# Minibinder swaps against an antirepressor C-terminal domain-containing protein

The target was the antirepressor protein C-terminal domain-containing protein from Enterobacterales, possibly just one domain of it.

Target sequence: MISKLQFNQLAEQVRLYETRLTELEQVITTMQRKHSIPEGMSPLTTLAAEMGLSTSKAELLARNCGVLVVRQGNQLIVNESRYREAATIVIKGSKRKIGSKYWYHPLIGKFIMTGRAPK

Starting binder sequence: SVKEMIEQILDNFPNNEKVQAAKKALKEADTVEERLNIFMNAAKALAEAGEAGKIIDITKDGLDQASEEELLDMIRIGKALVKGIKEANS

The predicted pose of the binder on its target:
């Protein structure tokens, strides 16, 4: 018998994985039946541009914050509200030295912000 | 393909004898259902060997990287994984 702690950790890991499978199944079903982007999801490139991040940094943000990312053809789509929440937190937590154009956050590293910086 | 995706996942466990047997069995399987069942039993064996967390992490990465064309197959593989882990714990 594995330890109670190891069992609880495994059970939580399985639960999160099953949740991810369910979410992805719903997304792909919608994409195949409606031939469109599911309601509540948006292209990552659109959200990246709005938030002033490169696409690569926006992808890193989404993945490191646990935001669902799905490939649709040649683009990535994400849950818009969850992405906006995560991105707001990360951008507000980012730091910049006086006179530098570079920002830093542990989740996405060093980056240049091309849009409006949050206050 | 399901076969190739399962092979790539199982390549991460070179020292498990039941996984090596599963890889050989995949070469002889004729249907997707047979391949998924082989994977489910390999996942059970890996869970019994204490590798459930590692194989979940590997297949989660596969789900996160899957193209639209691959996603349904990775979901089927993921469901087989969960079934195998649950059977190991029953």
């Amino acid at each position: 018998m594995i330890s109670k702690l190891q069992f609880n950790q495994l059970a939580e890991q399985v639960r999160l994985y099953e949740t991810r499978l369910t979410e992805l199944e719903q997304v792909i079903t919608t994409m195949q039946r409606k031939h469109s982007i599911p309601e509540g999801m948006s292209p990552l490139t659109t959200l990246a541009a709005e938030m002033g991040l490169s696409t690569s940094k926006a992808e890193l943000l989404a993945r490191n914050c646990g935001v669902l990312v799905v490939r649709q053809g040649n683009q990535l789509i994400v849950n818009e509200s969850r992405y906006r929440e995560a991105a707001t937190i990360v951008i507000k937590g980012s730091k910049r030295k006086i006179g530098s154009k570079y920002w830093y956050h542990p989740l996405i590293g060093k980056f240049i912000m091309t849009g409006r910086a949050p206050k | 393909s399901v076969k190739e995706m399962i092979e790539q996942i199982l390549d991460n466990f070179p020292n498990n004898e039941k996984v090596q047997a599963a890889k050989k069995a995949l070469k002889e399987a004729d249907t997707v259902e047979e391949r998924l069942n082989i994977f489910m039993n390999a996942a059970k064996a890996l869970a019994e060997a204490g590798e459930a967390g590692k194989i979940i992490d590997i297949t989660k990465d596969g789900l996160d990287q899957a193209s639209e064309e691959e996603l349904l197959d990775m979901i089927r593989i993921g469901k087989a994984l969960v079934k195998g882990i649950k059977e190991a714990n029953s």

All structures here were modeled, so every effect on binding is a prediction and not a measurement.

## T59Q and K79R

The first mutant, with T59Q in the binder's fourth helix and K79R in its fifth, scored above the starting design. The start could not be placed reliably on the target, so there were no old contacts to compare. In the mutant, Q59 rested against target Y17, while R79 formed a hydrogen bond with target T22 and a salt bridge with target E25. Arginine's broad, charged tip suits such neighboring partners, but the gain could not be assigned to either swap alone. Both were kept, and this mutant became the parent sequence, the best design so far and the basis for the next comparison.

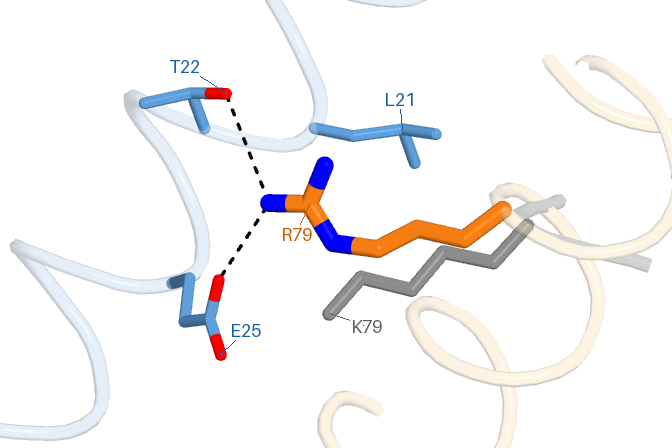
K79R beside target L21, T22 and E25, with the old side chain in gray, the new one in orange and the target's residues in blue. Dashes in these pictures mark polar contacts in a single prediction; some don't hold up in repeat predictions, and the text doesn't count them.

## R79M and K86L

Combining R79M and K86L in the fifth helix was predicted to weaken binding sharply. In the parent sequence, R79 engaged target T22 and E25, and K86 paired with target E18. Methionine and leucine are uncharged and could keep neither salt bridge, which may explain why the mutant had no dependable binding position. Both swaps were dropped.

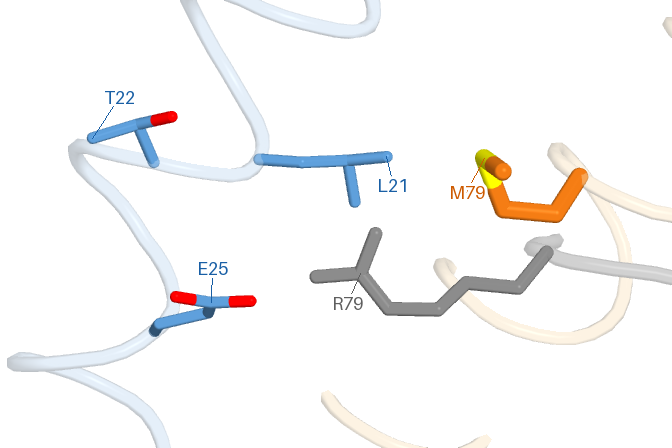
R79M with target L21, T22 and E25.

## E68M and V82D

The mutant carrying E68M and V82D scored far below the parent sequence. Binder E68, near the start of the fifth helix, had lain against target I28 and M31, and V82, farther along, against target V14 and Y17. The mutant's placement was uncertain. An aspartate on that largely nonpolar patch could be costly, since burying a charge strips it of water, but the methionine may also have contributed.

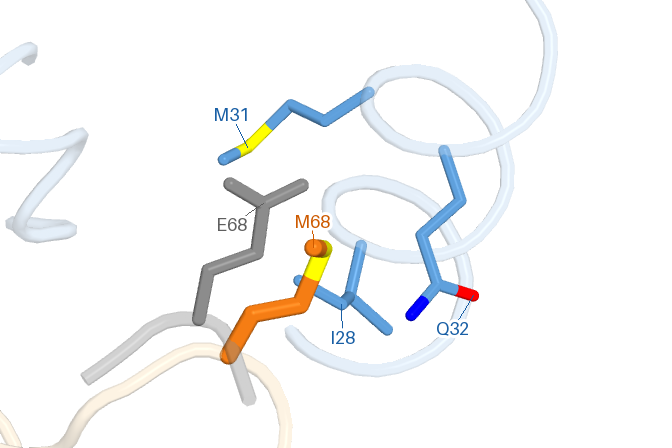
E68M, overlaid on the earlier design's pose, with target I28, M31 and Q32.

## R79S and I85K

R79S together with I85K was predicted to weaken binding greatly. Serine is too short to reproduce arginine's reach to target T22 and E25, and lysine put a charge where binder I85 had made a hydrophobic contact with target V14. Either could have been responsible, and no reliable complex emerged to help distinguish them.

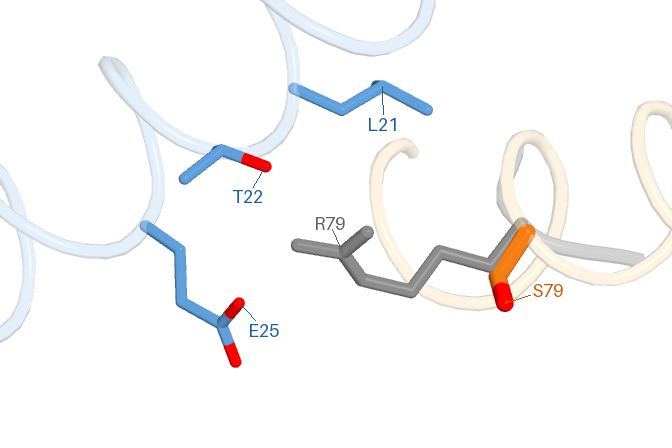
R79S, overlaid on the earlier design's pose, with target L21, T22 and E25.

## G53E

G53E, in the fourth helix, scored about level with the parent sequence. The glycine had only grazed target L10 and Q13. The glutamate leaned on Q13, but binder I56 lost its own contact with that residue. One contact seemed to have been traded for another, and the swap was not carried forward.

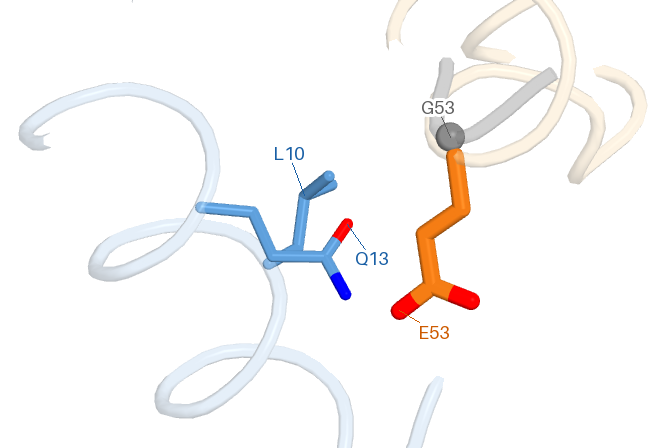
G53E with target L10 and Q13.

## I56S

With I56S, the binder scored far below the parent sequence. I56, a turn along the fourth helix from G53, had nestled against target Q13, V14 and Y17. The serine mutant found no well-defined position on the target. A small polar side chain covers little of that surface, so the result suggested that position 56 needed hydrophobic bulk.

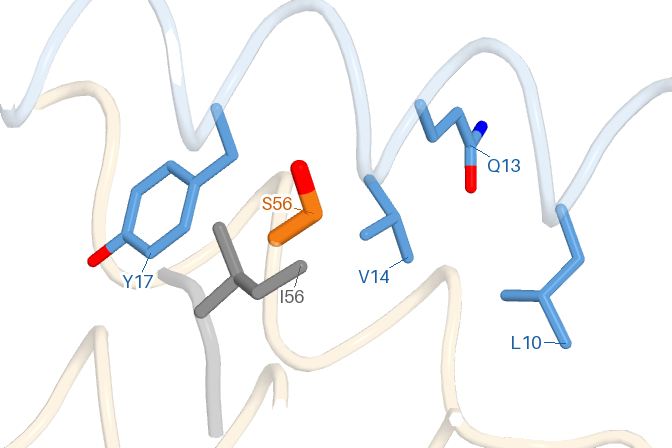
I56S with target L10, Q13, V14 and Y17.

## L71W

L71W was predicted to weaken binding. Binder L71, early in the fifth helix, had sat against target I28, whereas the tryptophan mutant could not be placed with confidence. The large, rigid ring may have been a poor fit for the space between the target's helical face and its nearby strand. The parent sequence kept its leucine.

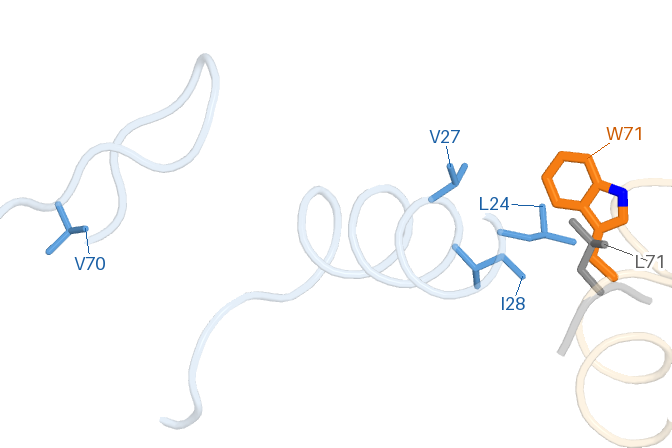
L71W with target L24, V27, I28 and V70.

## G78L and R79A

The adjacent swaps G78L and R79A gave a mutant that scored far below the parent sequence and had no settled binding position. Binder G78 had lightly brushed target Y17 and L21, so leucine might have crowded that spot. Alanine, meanwhile, could not supply the bonds R79 had made to target T22 and E25. With both changes present, the tolerance of position 78 remained unknown.

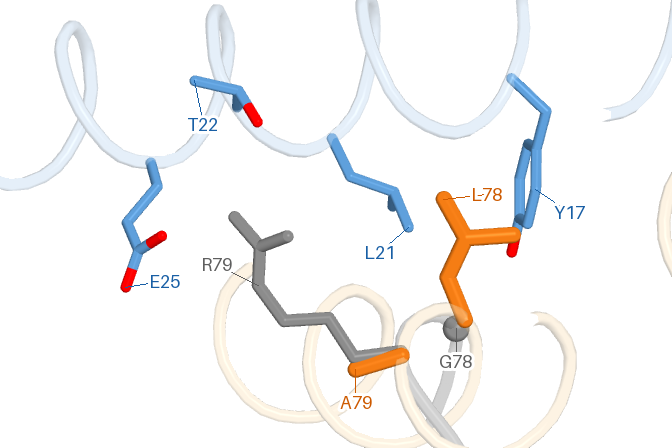
G78L and R79A, overlaid on the earlier design's pose, with target Y17, L21, T22 and E25.

## I75L

The conservative swap I75L scored below the parent sequence. In the middle of the fifth helix, I75 had fitted against target L24 and E25, and with leucine the arrangement of the complex became uncertain. The two side chains are alike in size and hydrophobicity but branch at different carbons, so shape probably mattered here. Isoleucine stayed.

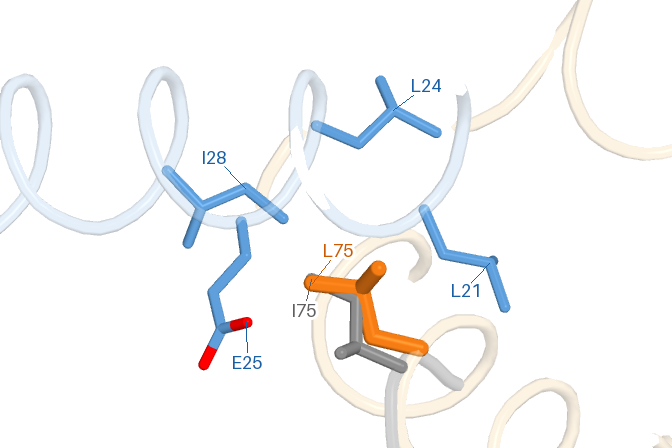
I75L with target L21, L24, E25 and I28.

## E68Y and G78I

A large predicted weakening of binding followed E68Y and G78I. Tyrosine replaced the binder glutamate beside target I28 and M31, and isoleucine replaced the glycine that skimmed target Y17 and L21. Both added bulk at the interface, so crowding was plausible, but the model was too uncertain to show where.

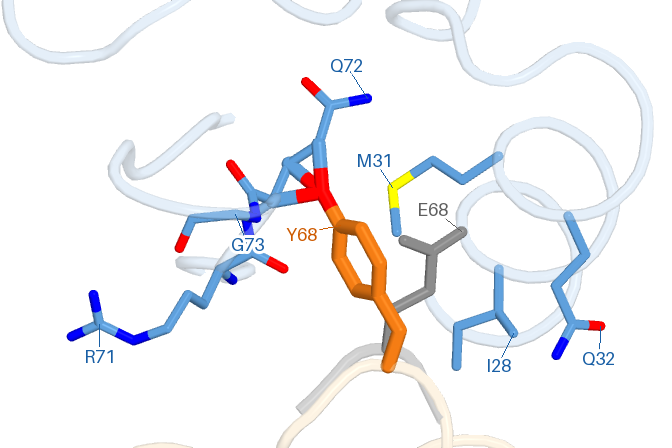
E68Y with target I28, M31, Q32, R71, Q72 and G73.

## L71Q

L71Q was predicted to strengthen binding. Like the leucine before it, binder Q71 touched target I28, but it also lay against target R71 and hydrogen-bonded to that residue's backbone. Nearby, the backbone of binder A66 gained a hydrogen bond to target R71, and binder E68 met target Q72 and bonded to the backbone of target G73. In exchange, binder I56, E68 and L81 lost contact with target V14, M31 and Y17, respectively.

A strand's edge can expose backbone groups that need polar partners. Glutamine's slim, flexible side chain and amide tip probably served this site better than leucine or bulky tryptophan. This mutant became the parent sequence.

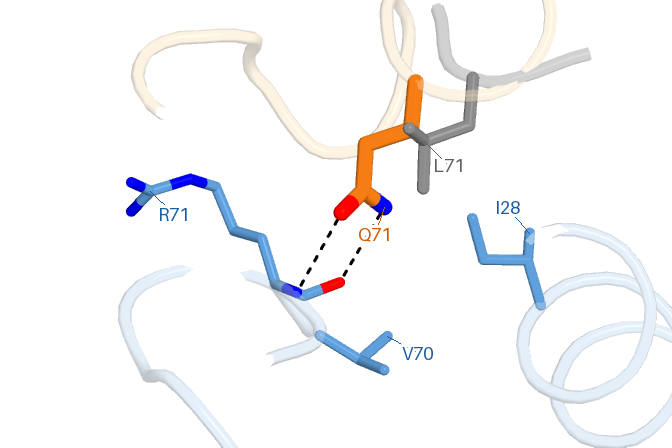
L71Q with target I28, V70 and R71.

## G53L and R79N

The G53L and R79N mutant scored far below the new parent sequence and lacked a trustworthy pose. Leucine added bulk where binder G53 had just reached target L10 and Q13. Asparagine can form hydrogen bonds, but it is short and neutral and could not replace R79's salt bridge to target E25. That loss was a likely cause, although the leucine's share was not separated out.

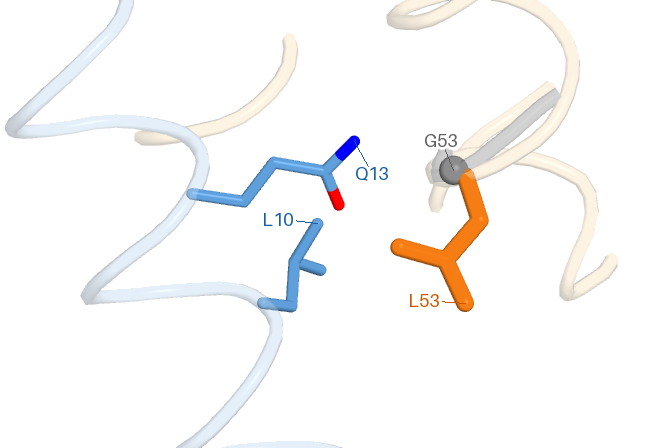
G53L, overlaid on the earlier design's pose, with target L10 and Q13.

## Q59I and Q71W

Swapping two binder glutamines, Q59I and Q71W, was predicted to weaken binding severely. Q59 had rested on target Y17, and Q71 had touched target I28 and R71 while bonding to the latter's backbone. No reliable placement remained. The result agreed with tryptophan's earlier showing at position 71, but left the effect of isoleucine at 59 unresolved.

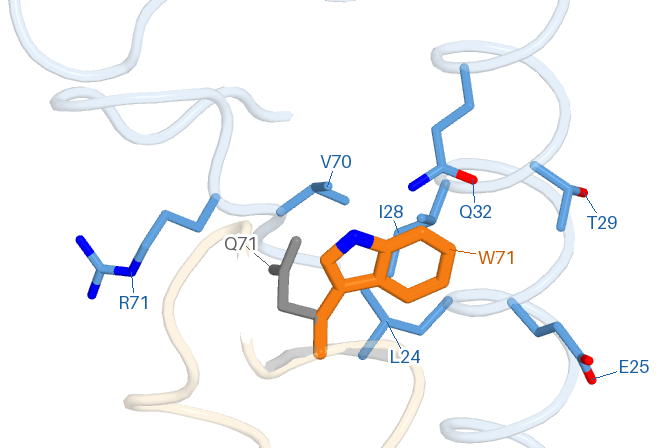
Q71W, overlaid on the earlier design's pose, with target L24, E25, I28, T29, Q32, V70 and R71.

## L63F and L72I

L63F in the fourth helix and L72I in the fifth together scored below the parent sequence. Each new side chain kept its predecessor's partner, target L24 for position 63 and target I28 for position 72. Elsewhere, binder I56, D64 and R79 gained contact with target V14, V69 and L21, respectively, while binder Q71 came away from target I28 and binder I75 from target L21. This reshuffling did not clearly explain the decline, and neither swap was kept.

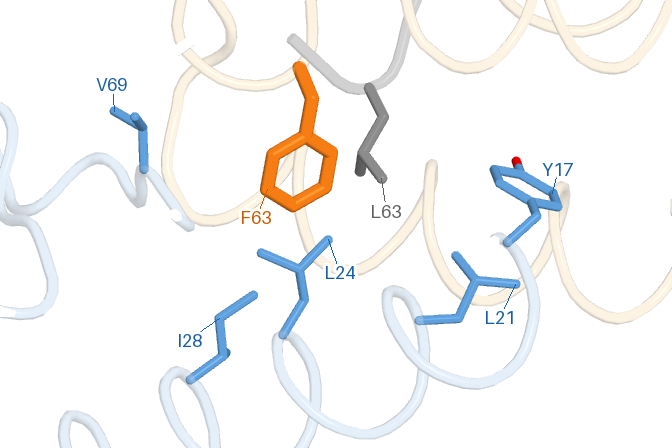
L63F with target Y17, L21, L24, I28 and V69.

## I56L

The I56L mutant scored above the parent sequence. In that parent, binder I56 touched only target Q13, whereas leucine reached both Q13 and Y17. Farther along the fourth helix, binder K60 gained a hydrogen bond to target Q13, and binder L63 settled against target Y17 and R20. Leucine retained the hydrophobic bulk that serine had lacked, and its different branching may have seated the helix better. The swap was carried into the next parent sequence.

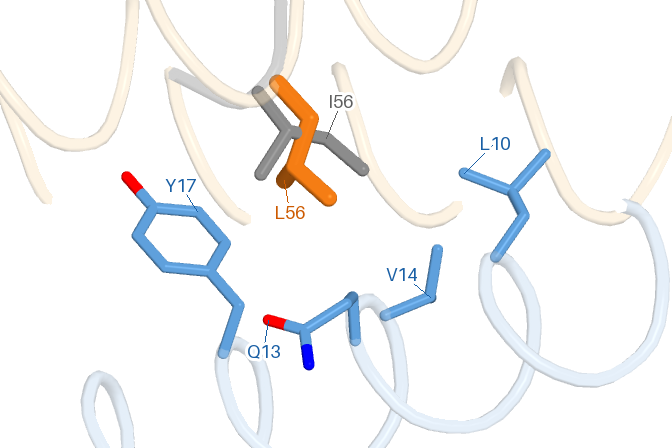
I56L with target L10, Q13, V14 and Y17.

## R79M

On its own, R79M was predicted to weaken binding by a wide margin. Methionine lay against target L21, but the hydrogen bond to target T22 and the salt bridge to target E25 were gone. The fourth helix was affected too, as binder L56 and K60 lost their interactions with target Q13, and L63 left target R20.

This mutant isolated the position changed in several earlier pairs. A long nonpolar side chain was no substitute for arginine, suggesting that the charged, hydrogen-bonding tip helped hold the wider interface in place.

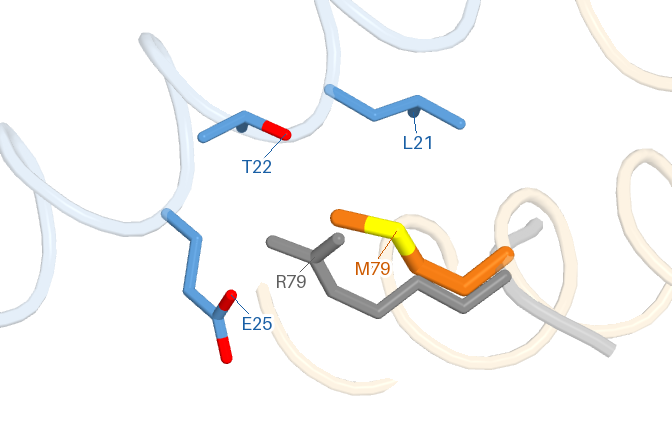
R79M with target L21, T22 and E25.

## E68Q and I85L

E68Q and I85L left predicted binding essentially unchanged. Binder Q68 preserved the glutamate's contact with target Q72 and its hydrogen bond to the backbone of target G73, so that bond did not appear to require a charge. Binder L85 made only glancing contact with target V14, where isoleucine had sat more closely, and binder D64 lost a backbone hydrogen bond to target R71. The parent sequence was retained.

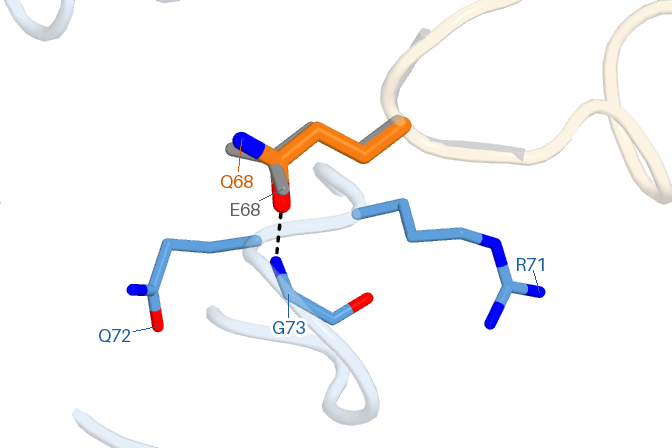
E68Q with target R71, Q72 and G73.

## G62A and E68D

The mutant with G62A and E68D scored above the parent sequence. Binder D68 kept the hydrogen bond to the backbone of target G73 and lay against that loop residue instead of target Q72. Position 62 made no consistent target contact as either glycine or alanine. The shorter aspartate may have fitted the loop more snugly, and alanine may have steadied the fourth helix, since it favors helices more than glycine does. Neither was tested alone, and both were carried forward.

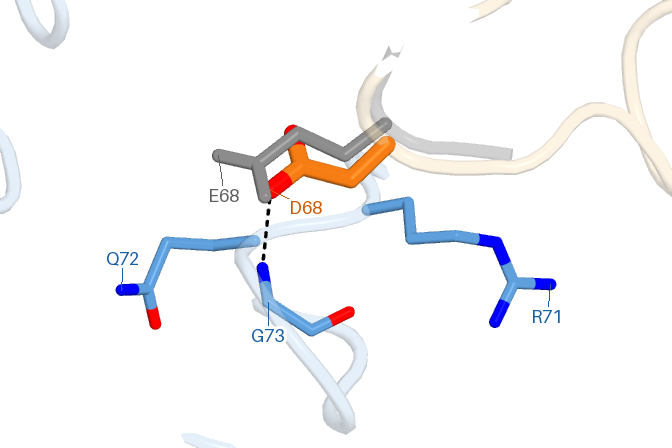
E68D with target R71, Q72 and G73.

## I85W

I85W scored below the parent sequence. Binder I85 had touched only target V14, while tryptophan spread across target F7, L10, A11 and V14. Binder L56 also gained contact with target V14, and binder V82 with target Y17. However, binder A52 lost target L10, and binder Q59 lost both its packing and its hydrogen bond with target Y17. The big ring may have won its contacts at the fourth helix's expense, and the swap was dropped.

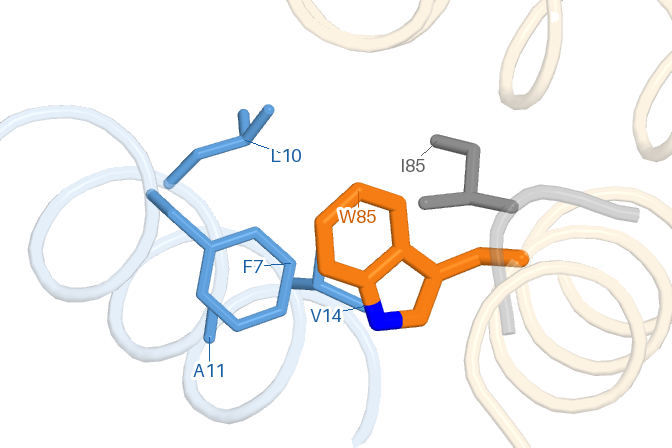
I85W with target F7, L10, A11 and V14.

## The final design

The best design was the G62A and E68D mutant, which also carried I56L, T59Q, L71Q and K79R. It scored far above the start, and its interface was modeled with confidence.

Final binder sequence: SVKEMIEQILDNFPNNEKVQAAKKALKEADTVEERLNIFMNAAKALAEAGEAGKILDIQKDALDQASDEEQLDMIRIGRALVKGIKEANS

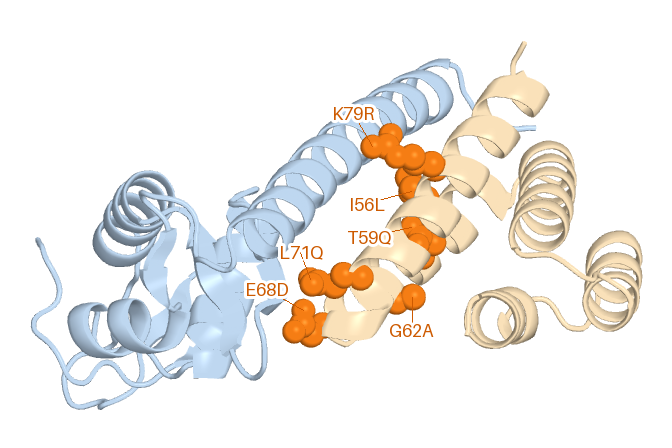
The final complex, with the target in pale blue, the binder in pale orange and the side chains that differ from the start as orange spheres.

## What the predictions favored against this target

The predictions favored two binder helices covering the target's helical face with well-fitted, mostly medium-sized nonpolar side chains. In the fourth helix, L56 and L63 joined Q59 and K60 around target Y17, with Q59 adding a hydrogen bond. In the fifth, L72, I75, V82 and I85 followed the target from I28 past L24 and L21 to V14. Shape mattered, with leucine preferred at 56 and isoleucine at 75.

Polar side chains were favored where they had specific partners. The clearest need was arginine at binder position 79, facing target T22 and E25. The final model also paired binder K86 with target E18, and binder D64 with target R20 and R63, though neither position was tested alone. By the target's strand and loop, the predictions favored glutamine at 71 for the backbone of target R71, and a hydrogen-bonding side chain such as aspartate at 68 for the backbone of target G73.

The changes to avoid were removing R79's charged tip, shrinking position 56 to serine, and placing tryptophan at 71 or 85. Charges at 82 or 85 and bulk at 78 also looked risky, but they were only seen alongside other swaps.